Scientist: How does an antibody grip a mostly helical surface where arginines and acidic side chains are mixed with small hydrophobic patches? That is the problem posed by this helicase from Frankiaceae.

The target, possibly just one domain, is: MNNEPQIAAADRARRRERLEHSVQQLSDAQVQADEDEFRLGLAALREFSHNHGHTRVPDGQLDPSGFPLATWVAGQRVAHLEDRLPPARRSALERIPGWQWEPATQR

The starting Fv is: VH: QVQLVQSGAEVKKPGASVKVSCKASGYTFTFYTIHWVRQAPGQGLEWMGEIFPYGGGANYNEKFKSRVTMTRDTSTSTVYMELSSLRSEDTAVYYCARDTDEFVLPLWGQGTTVTVSS VL: DIQMTQSPSSLSASVGDRVTITCRASQGVKNFLAWYQQKPGKAPKLLIYSASSLQTGVPSRFSGSGSGTDFTFTISSLQPEDIATYYCQQYSGYPWTFGQGTKLEIK

Folding the sequences together gives this model.
Amino acid sequence: MNNEPQIAAADRARRRERLEHSVQQLSDAQVQADEDEFRLGLAALREFSHNHGHTRVPDGQLDPSGFPLATWVAGQRVAHLEDRLPPARRSALERIPGWQWEPATQR
Amino acid sequence: QVQLVQSGAEVKKPGASVKVSCKASGYTFTFYTIHWVRQAPGQGLEWMGEIFPYGGGANYNEKFKSRVTMTRDTSTSTVYMELSSLRSEDTAVYYCARDTDEFVLPLWGQGTTVTVSS
Amino acid sequence: DIQMTQSPSSLSASVGDRVTITCRASQGVKNFLAWYQQKPGKAPKLLIYSASSLQTGVPSRFSGSGSGTDFTFTISSLQPEDIATYYCQQYSGYPWTFGQGTKLEIK
Repeated sequence: MNNEPQIAAADRARRRERLEHSVQQLSDAQVQADEDEFRLGLAALREFSHNHGHTRVPDGQLDPSGFPLATWVAGQRVAHLEDRLPPARRSALERIPGWQWEPATQR
Repeated sequence: QVQLVQSGAEVKKPGASVKVSCKASGYTFTFYTIHWVRQAPGQGLEWMGEIFPYGGGANYNEKFKSRVTMTRDTSTSTVYMELSSLRSEDTAVYYCARDTDEFVLPLWGQGTTVTVSS
Repeated sequence: DIQMTQSPSSLSASVGDRVTITCRASQGVKNFLAWYQQKPGKAPKLLIYSASSLQTGVPSRFSGSGSGTDFTFTISSLQPEDIATYYCQQYSGYPWTFGQGTKLEIK
């Protein structure tokens, strides 16, 4: 009549399952946050391109909403240079009017 | 459910204005551009312009630029298209549509019929 | 403005036929070309983007090809539900422009 070891094992299995589910949800949230940042950067860059006729975002300036567009753009260019930029993101950036991977940055 | 829902049909007299709404739901409103496309009865599709919900700017087809205003309200996830000085040739179905990273229009509203008659 | 000219303006075909519609741009649009299907009283439906990429959920009997100024849309085996008007659209330059449409009927 002593089921203590089996009850304790079932409790540990439930705790492990909840923890694994929580870790998976955090990983999913990080993937979504990365996609959301790309979408936000792309939206900001599209409007910048429309307003200025180019994509040479001034260093250190934030756009009106506080998004660090210059830093984000530089990050996309570095990712491309290092072959880390997914093809879909490369294509999305290349469609923006005035986009250049190497914008004549003669330093 | 990702969708765009437009305001109902309008009947207007020449010289009036019309303001059509397009409410977005099921996605983050500021991530994508909303376009307006119209179609006169029995005719093809005509691009009127786009609004950038991120900053609220708009890019208009020059044909309409003097008569069209596009605005957005981020608190209600809604865009508006106002066409002034209406003429009989403005009789059409007016669509809002959302673009993608590929700059194409996979998501369309149901359309708003605007009839301009004396 | 970039003018988009579709051929033919209308056609009739039988179920099972291969249907081809062409679209010509007045100047180069690279691969920034989409195809839409529109049924009476309905909004247009995106079928093809980037000249040849099939939109998610679109049957594989639909395809597109071409680049620059000359584009082709094909239905490999016409189905009864394909009765519609088909539009090409360029998104390479502003204003975005559509072809005049091709009305497809079934005999």

Colleague: It has to match the charges while covering the nonpolar parts. Every structure and binding outcome here comes from computation, not measurement. Numbering runs sequentially along each chain, rather than by an antibody scheme.

At the start, VH Glu50 and Asp99 form salt bridges with target Arg46, and VH Asp101 with target Arg39. CDR-H2 lies along target Glu47 and His50, while VH Phe103 and VL Phe32 meet target Arg95. This is our initial working design.

Scientist: If VH Phe52 to Glu and VL Tyr91 to Arg are the only differences, does binding stay the same?

Colleague: No, it is predicted to fall sharply. Phe52 normally rests against target Arg46, Glu47 and His50, and Tyr91 grazes target Arg95. The mutant has no reliable placement, so its contacts are unknown. Each replacement may bring like charges together.

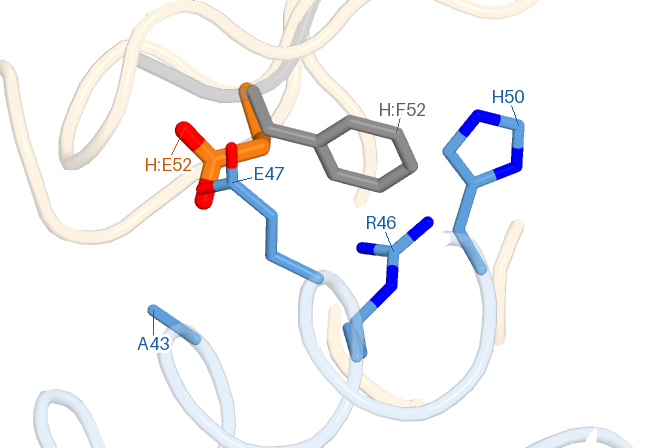
VH Phe52 to Glu, overlaid on the earlier pose near target Arg46, Glu47 and His50, with the old side chain gray, the new one orange and the target blue. Here and below, any dashes link polar atoms that lie close in one sampled model; only those that persist from model to model count as bonds in the text.

Scientist: How would you classify VH Gly56 to Leu with VL Phe32 to Leu?

Colleague: Strongly detrimental to predicted affinity. Gly56 just brushes target Glu47, and Phe32 leans on target Arg95. No dependable complex emerges. Leucine may strain the glycine-rich CDR-H2 turn, or the arginine may miss its aromatic partner.

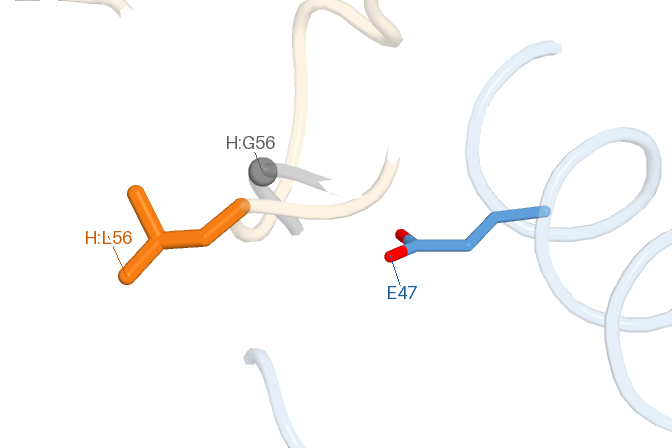
VH Gly56 to Leu beside target Glu47.

Scientist: Do VH Gly56 to Asp and VL Tyr94 to Asn improve or spoil binding?

Colleague: They spoil it badly in the prediction, and the docking is again uncertain. Tyr94 makes only marginal contact with target Pro97. Aspartate could repel target Glu47, though a need for glycine's flexibility would fit both replacements at VH 56.

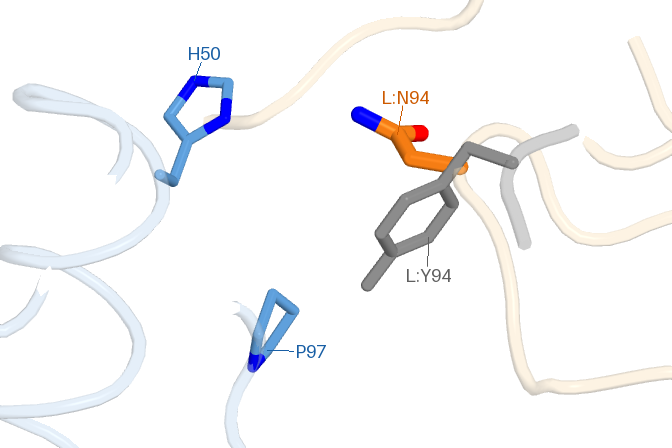
VL Tyr94 to Asn, with target His50 and Pro97.

Scientist: With VH Leu105 to Ile and VH Pro106 to Asp, is binding tighter or looser?

Colleague: Tighter, as modelled, so both enter the working design. Neither CDR-H3 position touches the target consistently, before or after. Nearby VH Phe103 gains contact with target Leu42, so the loop may settle differently, but direct contacts don't explain the gain.

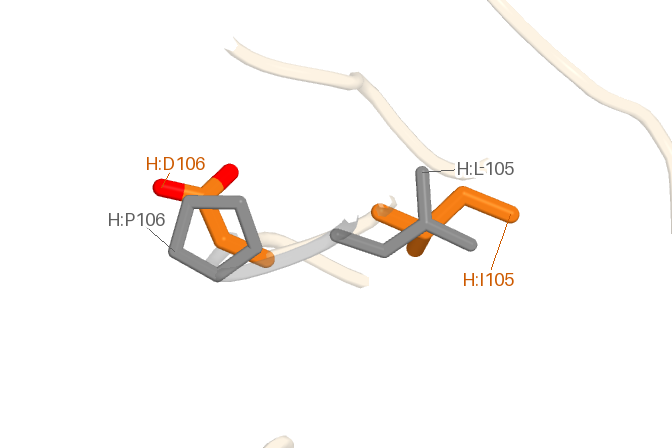
VH Leu105 to Ile and Pro106 to Asp, with no target residue near enough to show.

Scientist: Would VH Phe31 to Gln and VH Glu50 to Thr leave binding unchanged?

Colleague: No, a large decrease is predicted. Phe31 in CDR-H1 spans target Asp36, Arg39 and Leu40, whereas glutamine keeps only Arg39, which VH Tyr32 now also touches. Thr50 loses what has become a faint contact with target Arg46. Lost hydrophobic cover and lost negative charge could both matter.

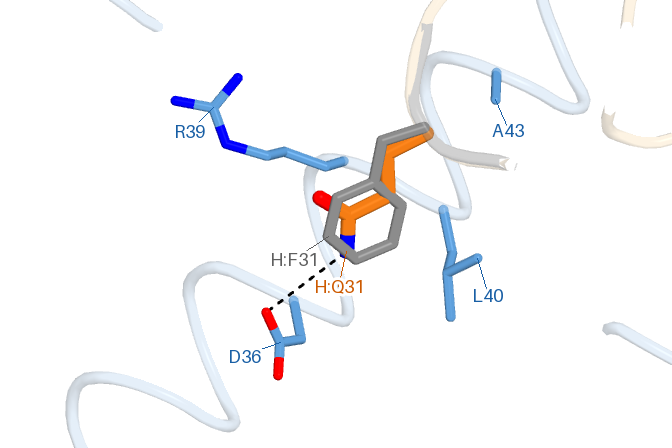
VH Phe31 to Gln near target Asp36, Arg39, Leu40 and Ala43.

Scientist: Is VH Gly55 to Ala with VL Tyr94 to His enhancing, neutral or detrimental?

Colleague: Very detrimental by the prediction, with no trustworthy binding arrangement. Gly55 hydrogen-bonds to target Glu47 through its backbone, while Tyr94 has no lasting contact in the working design. I suspect even a methyl group disturbs the turn, but the histidine could contribute.

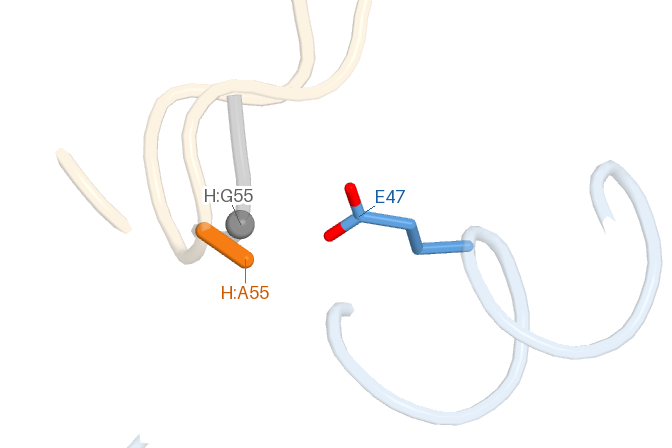
VH Gly55 to Ala beside target Glu47.

Scientist: Do VH Phe31 to Asp, VH Gly55 to Lys and VL Ser50 to Gln help or harm?

Colleague: They are expected to harm binding greatly. They alter the ring over target Leu40, the turn at target Glu47 and a serine hydrogen-bonded to target Arg95. The mutant cannot be placed with confidence, so the seemingly attractive pairing of lysine with Glu47 finds no support.

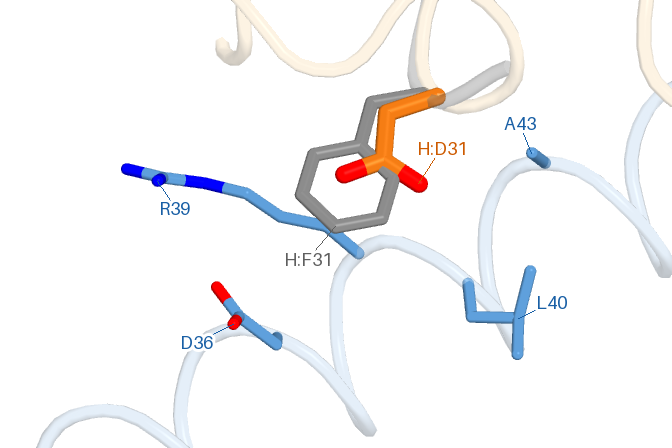
VH Phe31 to Asp, overlaid on the earlier pose near target Asp36, Arg39, Leu40 and Ala43.

Scientist: Does the mutant with VH Asp99 to Tyr and VH Asp101 to Leu hold more tightly or more loosely?

Colleague: Far more loosely, by computation, and its position is unresolved. These CDR-H3 aspartates pair with target Arg46 and Arg39 respectively. Neutral side chains cannot make those salt bridges, which probably help anchor the loop.

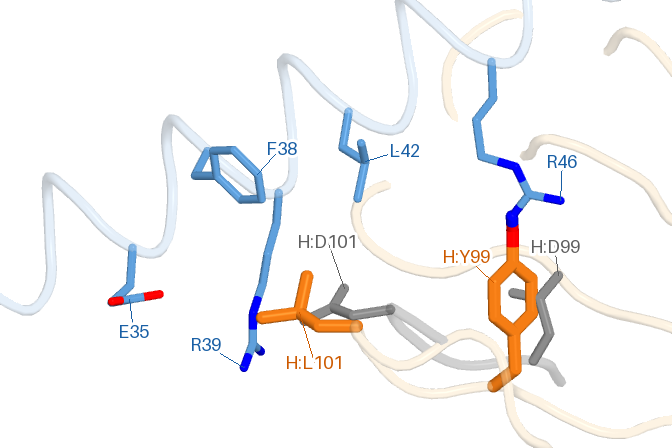
VH Asp99 to Tyr and Asp101 to Leu, with target Arg39, Leu42 and Arg46.

Scientist: With only VH Phe52 to Tyr and VH Tyr54 to Asn, does binding stay level?

Colleague: No, it is predicted to decrease. Tyr52 keeps the contacts with target Glu47 and His50 and adds Arg46. Asn54 hydrogen-bonds to target Asp63 and Ser65, but gives up tyrosine's packing against target Leu40, Ala43, Ala44 and Asp63. Polar bonds alone seem a poor exchange for that ring.

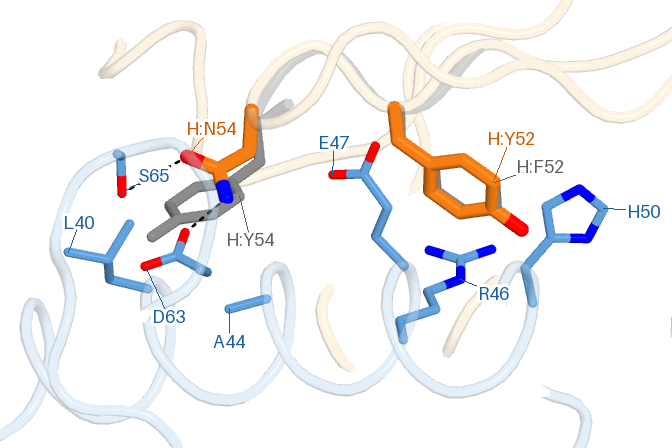
VH Phe52 to Tyr and Tyr54 to Asn, with target Leu40, Ala44, Glu47, His50, Asp63 and Ser65.

Scientist: What class does VH Gly57 to His with VL Phe32 to Trp fall into?

Colleague: Neutral for predicted affinity, so neither is kept. His57 retains the backbone bond to target Glu47 and adds hydrogen bonds and packing with Glu47 and Asn51. Trp32 meets target Arg95 as phenylalanine does. There appears to be room for both, but more contacts need not mean a better design.

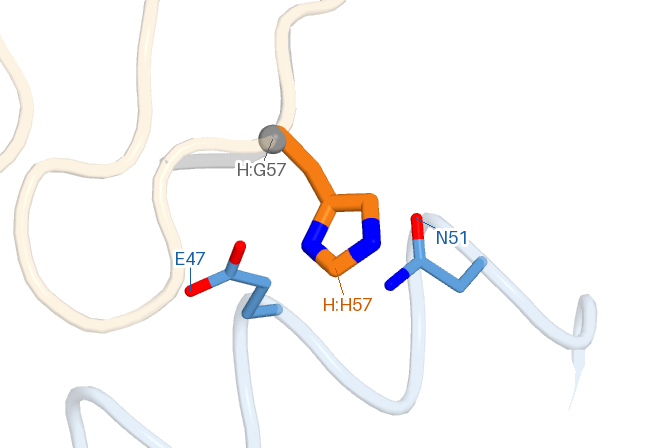
VH Gly57 to His beside target Glu47 and Asn51.

Scientist: Do VH Phe31 to Ser and VH Gly55 to Phe tend to improve binding or spoil it?

Colleague: They spoil modelled binding severely. Ser31 keeps only target Arg39. Phe55 trades its backbone bond to target Glu47 for contact with target Leu40, Ala43, Ala44 and Ser65, apparently intruding on VH Tyr54, which loses Ala44. Contacts with target Arg46 and His50 also reshuffle, suggesting a shifted interface.

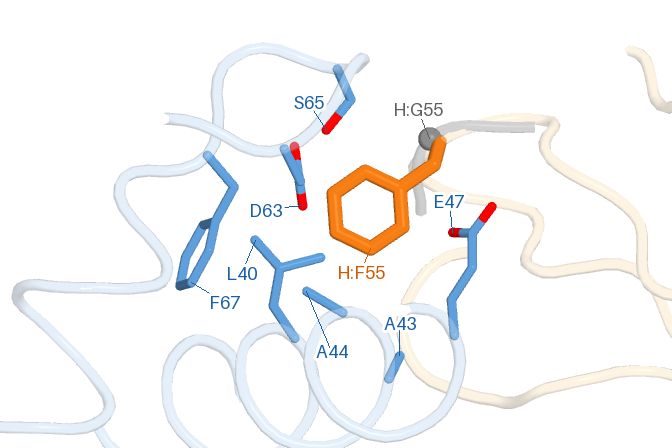
VH Gly55 to Phe, with the old binder overlaid on the new pose near target Leu40, Ala43, Ala44, Glu47 and Ser65.

Scientist: Do VH Thr33 to Asn and VH Gly57 to Asn make binding tighter or looser?

Colleague: Tighter in the prediction, and both join the working design. Asn33 lies against target Arg46, where threonine makes a hydrogen bond. Asn57 preserves the backbone bond to target Glu47 and adds another hydrogen bond and packing there. An amide donor suits a carboxylate, though either replacement could supply the gain.

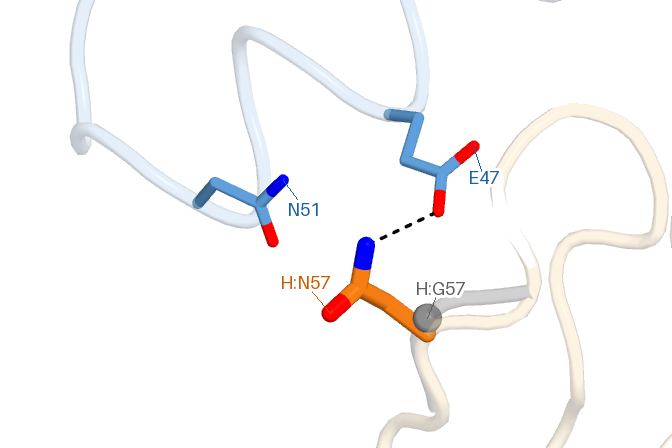
VH Gly57 to Asn beside target Glu47 and Asn51.

Scientist: If we add just VH Asn33 to Asp and VH Phe103 to Tyr, is binding the same?

Colleague: No, computed binding drops steeply, even though Asp33 forms a salt bridge with target Arg46. Tyr103 keeps target Arg46, Arg95 and Ile96 but loses Leu42, and VH Phe52 slips off Arg46. Another acid may overcrowd an arginine already paired with VH Asp99.

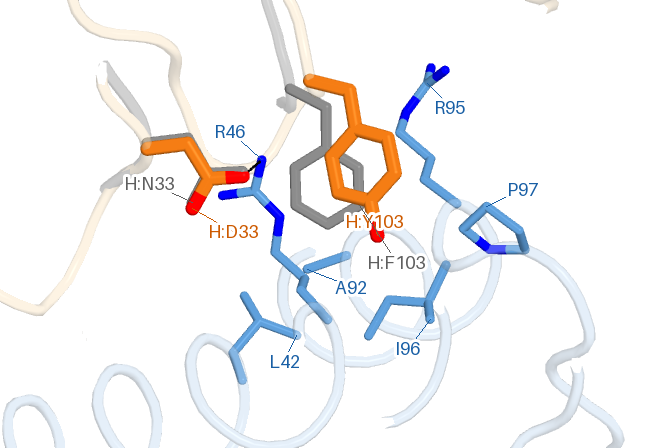
VH Asn33 to Asp and Phe103 to Tyr, with target Leu42, Arg46, Arg95 and Ile96.

Scientist: How do you classify VH Thr30 to Ile, VH Asn57 to Ser and VH Thr100 to Val together?

Colleague: Enhancing, as predicted, so the working design takes all three. Ser57 keeps the interactions with target Glu47 and also hydrogen-bonds to target Asn51. Ile30 skims target Leu40 as well as Ala43. Val100 drops a marginal contact with target Arg46, and VH Phe103 loses target Leu42. A compact hydroxyl linking two polar residues may help, but its share cannot be isolated.

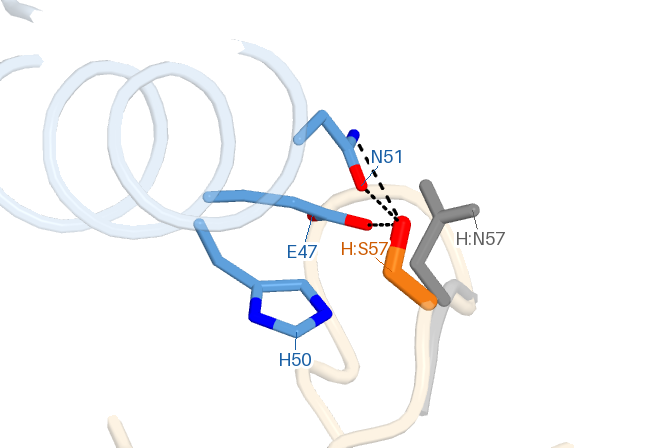
VH Asn57 to Ser, with target Glu47, His50 and Asn51.

Scientist: Is binding improved or spoiled by VH Phe31 to Leu, VH Asn33 to Gly and VH Tyr54 to Asn?

Colleague: Badly spoiled, the prediction says. Leu31 preserves phenylalanine's contacts, but Gly33 scarcely reaches target Arg46, and Asn54 retains only a hydrogen bond to target Asp63. VL Tyr91 loses a backbone bond to target Arg95. VH Glu102 gains a salt bridge to Arg95 and VH Phe103 regains target Leu42, but these apparently cannot offset the thinner packing.

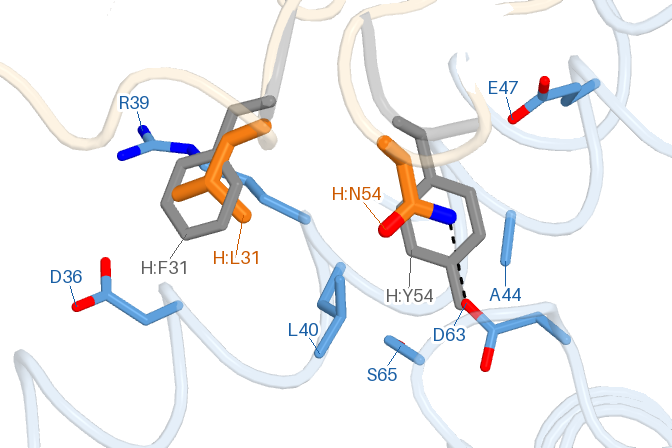
VH Phe31 to Leu and Tyr54 to Asn, with target Asp36, Arg39, Leu40, Ala44 and Asp63.

Scientist: Does VH Phe52 to Asp with VH Asp99 to Arg tighten or loosen the hold?

Colleague: It is predicted to loosen it greatly, leaving no credible docked structure. Target Arg46 loses both an aromatic neighbour and a salt-bridge partner. Arg99 would likely repel it, while Asp52 could repel target Glu47.

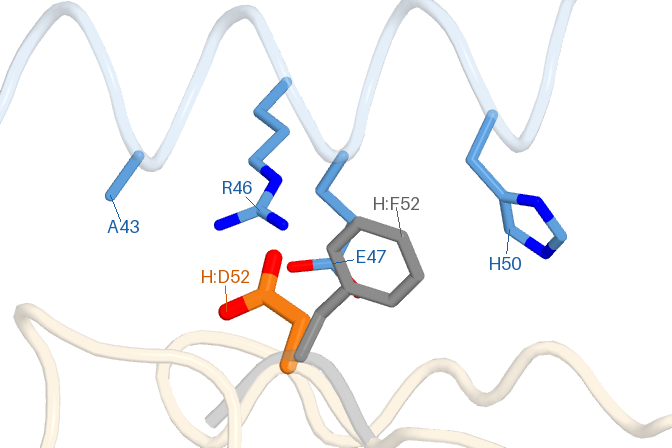
VH Phe52 to Asp, overlaid on the earlier pose near target Arg46, Glu47 and His50.

Scientist: Would binding stay the same with VH Glu102 to Asp and VH Phe103 to Tyr?

Colleague: Yes, about the same in the model, so neither is adopted. Asp102 only grazes target Arg95, losing a backbone hydrogen bond. Tyr103 keeps target Arg46 and Arg95 and exchanges Ile96 for Ala92, bonding to its backbone. Tolerance of tyrosine here suggests that Asp33 drives the earlier drop, although the backgrounds differ.

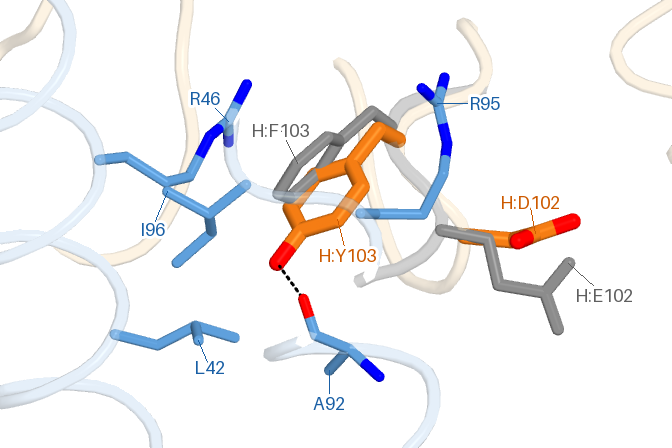
VH Glu102 to Asp and Phe103 to Tyr, with target Arg46, Ala92, Arg95 and Ile96.

Scientist: Which design is best overall?

Colleague: The one carrying VH Ile30, Asn33, Ser57, Val100, Ile105 and Asp106, with VL unchanged. It is predicted to bind far better than the start, with a confidently modelled interface.

Its sequence is: VH: QVQLVQSGAEVKKPGASVKVSCKASGYTFIFYNIHWVRQAPGQGLEWMGEIFPYGGSANYNEKFKSRVTMTRDTSTSTVYMELSSLRSEDTAVYYCARDVDEFVIDLWGQGTTVTVSS VL: DIQMTQSPSSLSASVGDRVTITCRASQGVKNFLAWYQQKPGKAPKLLIYSASSLQTGVPSRFSGSGSGTDFTFTISSLQPEDIATYYCQQYSGYPWTFGQGTKLEIK

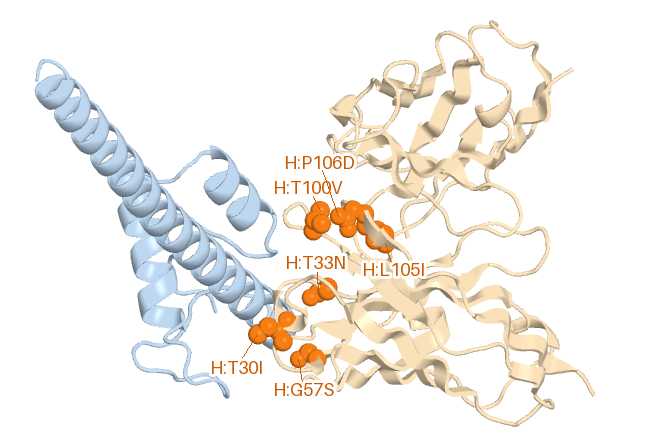
The final complex, with the target pale blue, the binder pale orange and side chains that differ from the start as orange spheres.

Scientist: What does this target want from a binder?

Colleague: Every mutant combines replacements, so individual preferences are inferences. The predictions favor acids at VH 50 and 99 for target Arg46, and at VH 101 for target Arg39. They favor aromatic rings at VH 31 and 54 around target Leu40, at VH 52 along target Arg46, Glu47 and His50, and at VH 103 and VL 32 against target Arg95. At target Glu47 and Asn51, they favor glycines at VH 55 and 56 followed by a small polar residue at 57.

They argue against shrinking those rings, removing the CDR-H3 salt bridges, adding side chains to the two glycines, or putting an acid at VH 52 or in place of the neutral VH Asn33.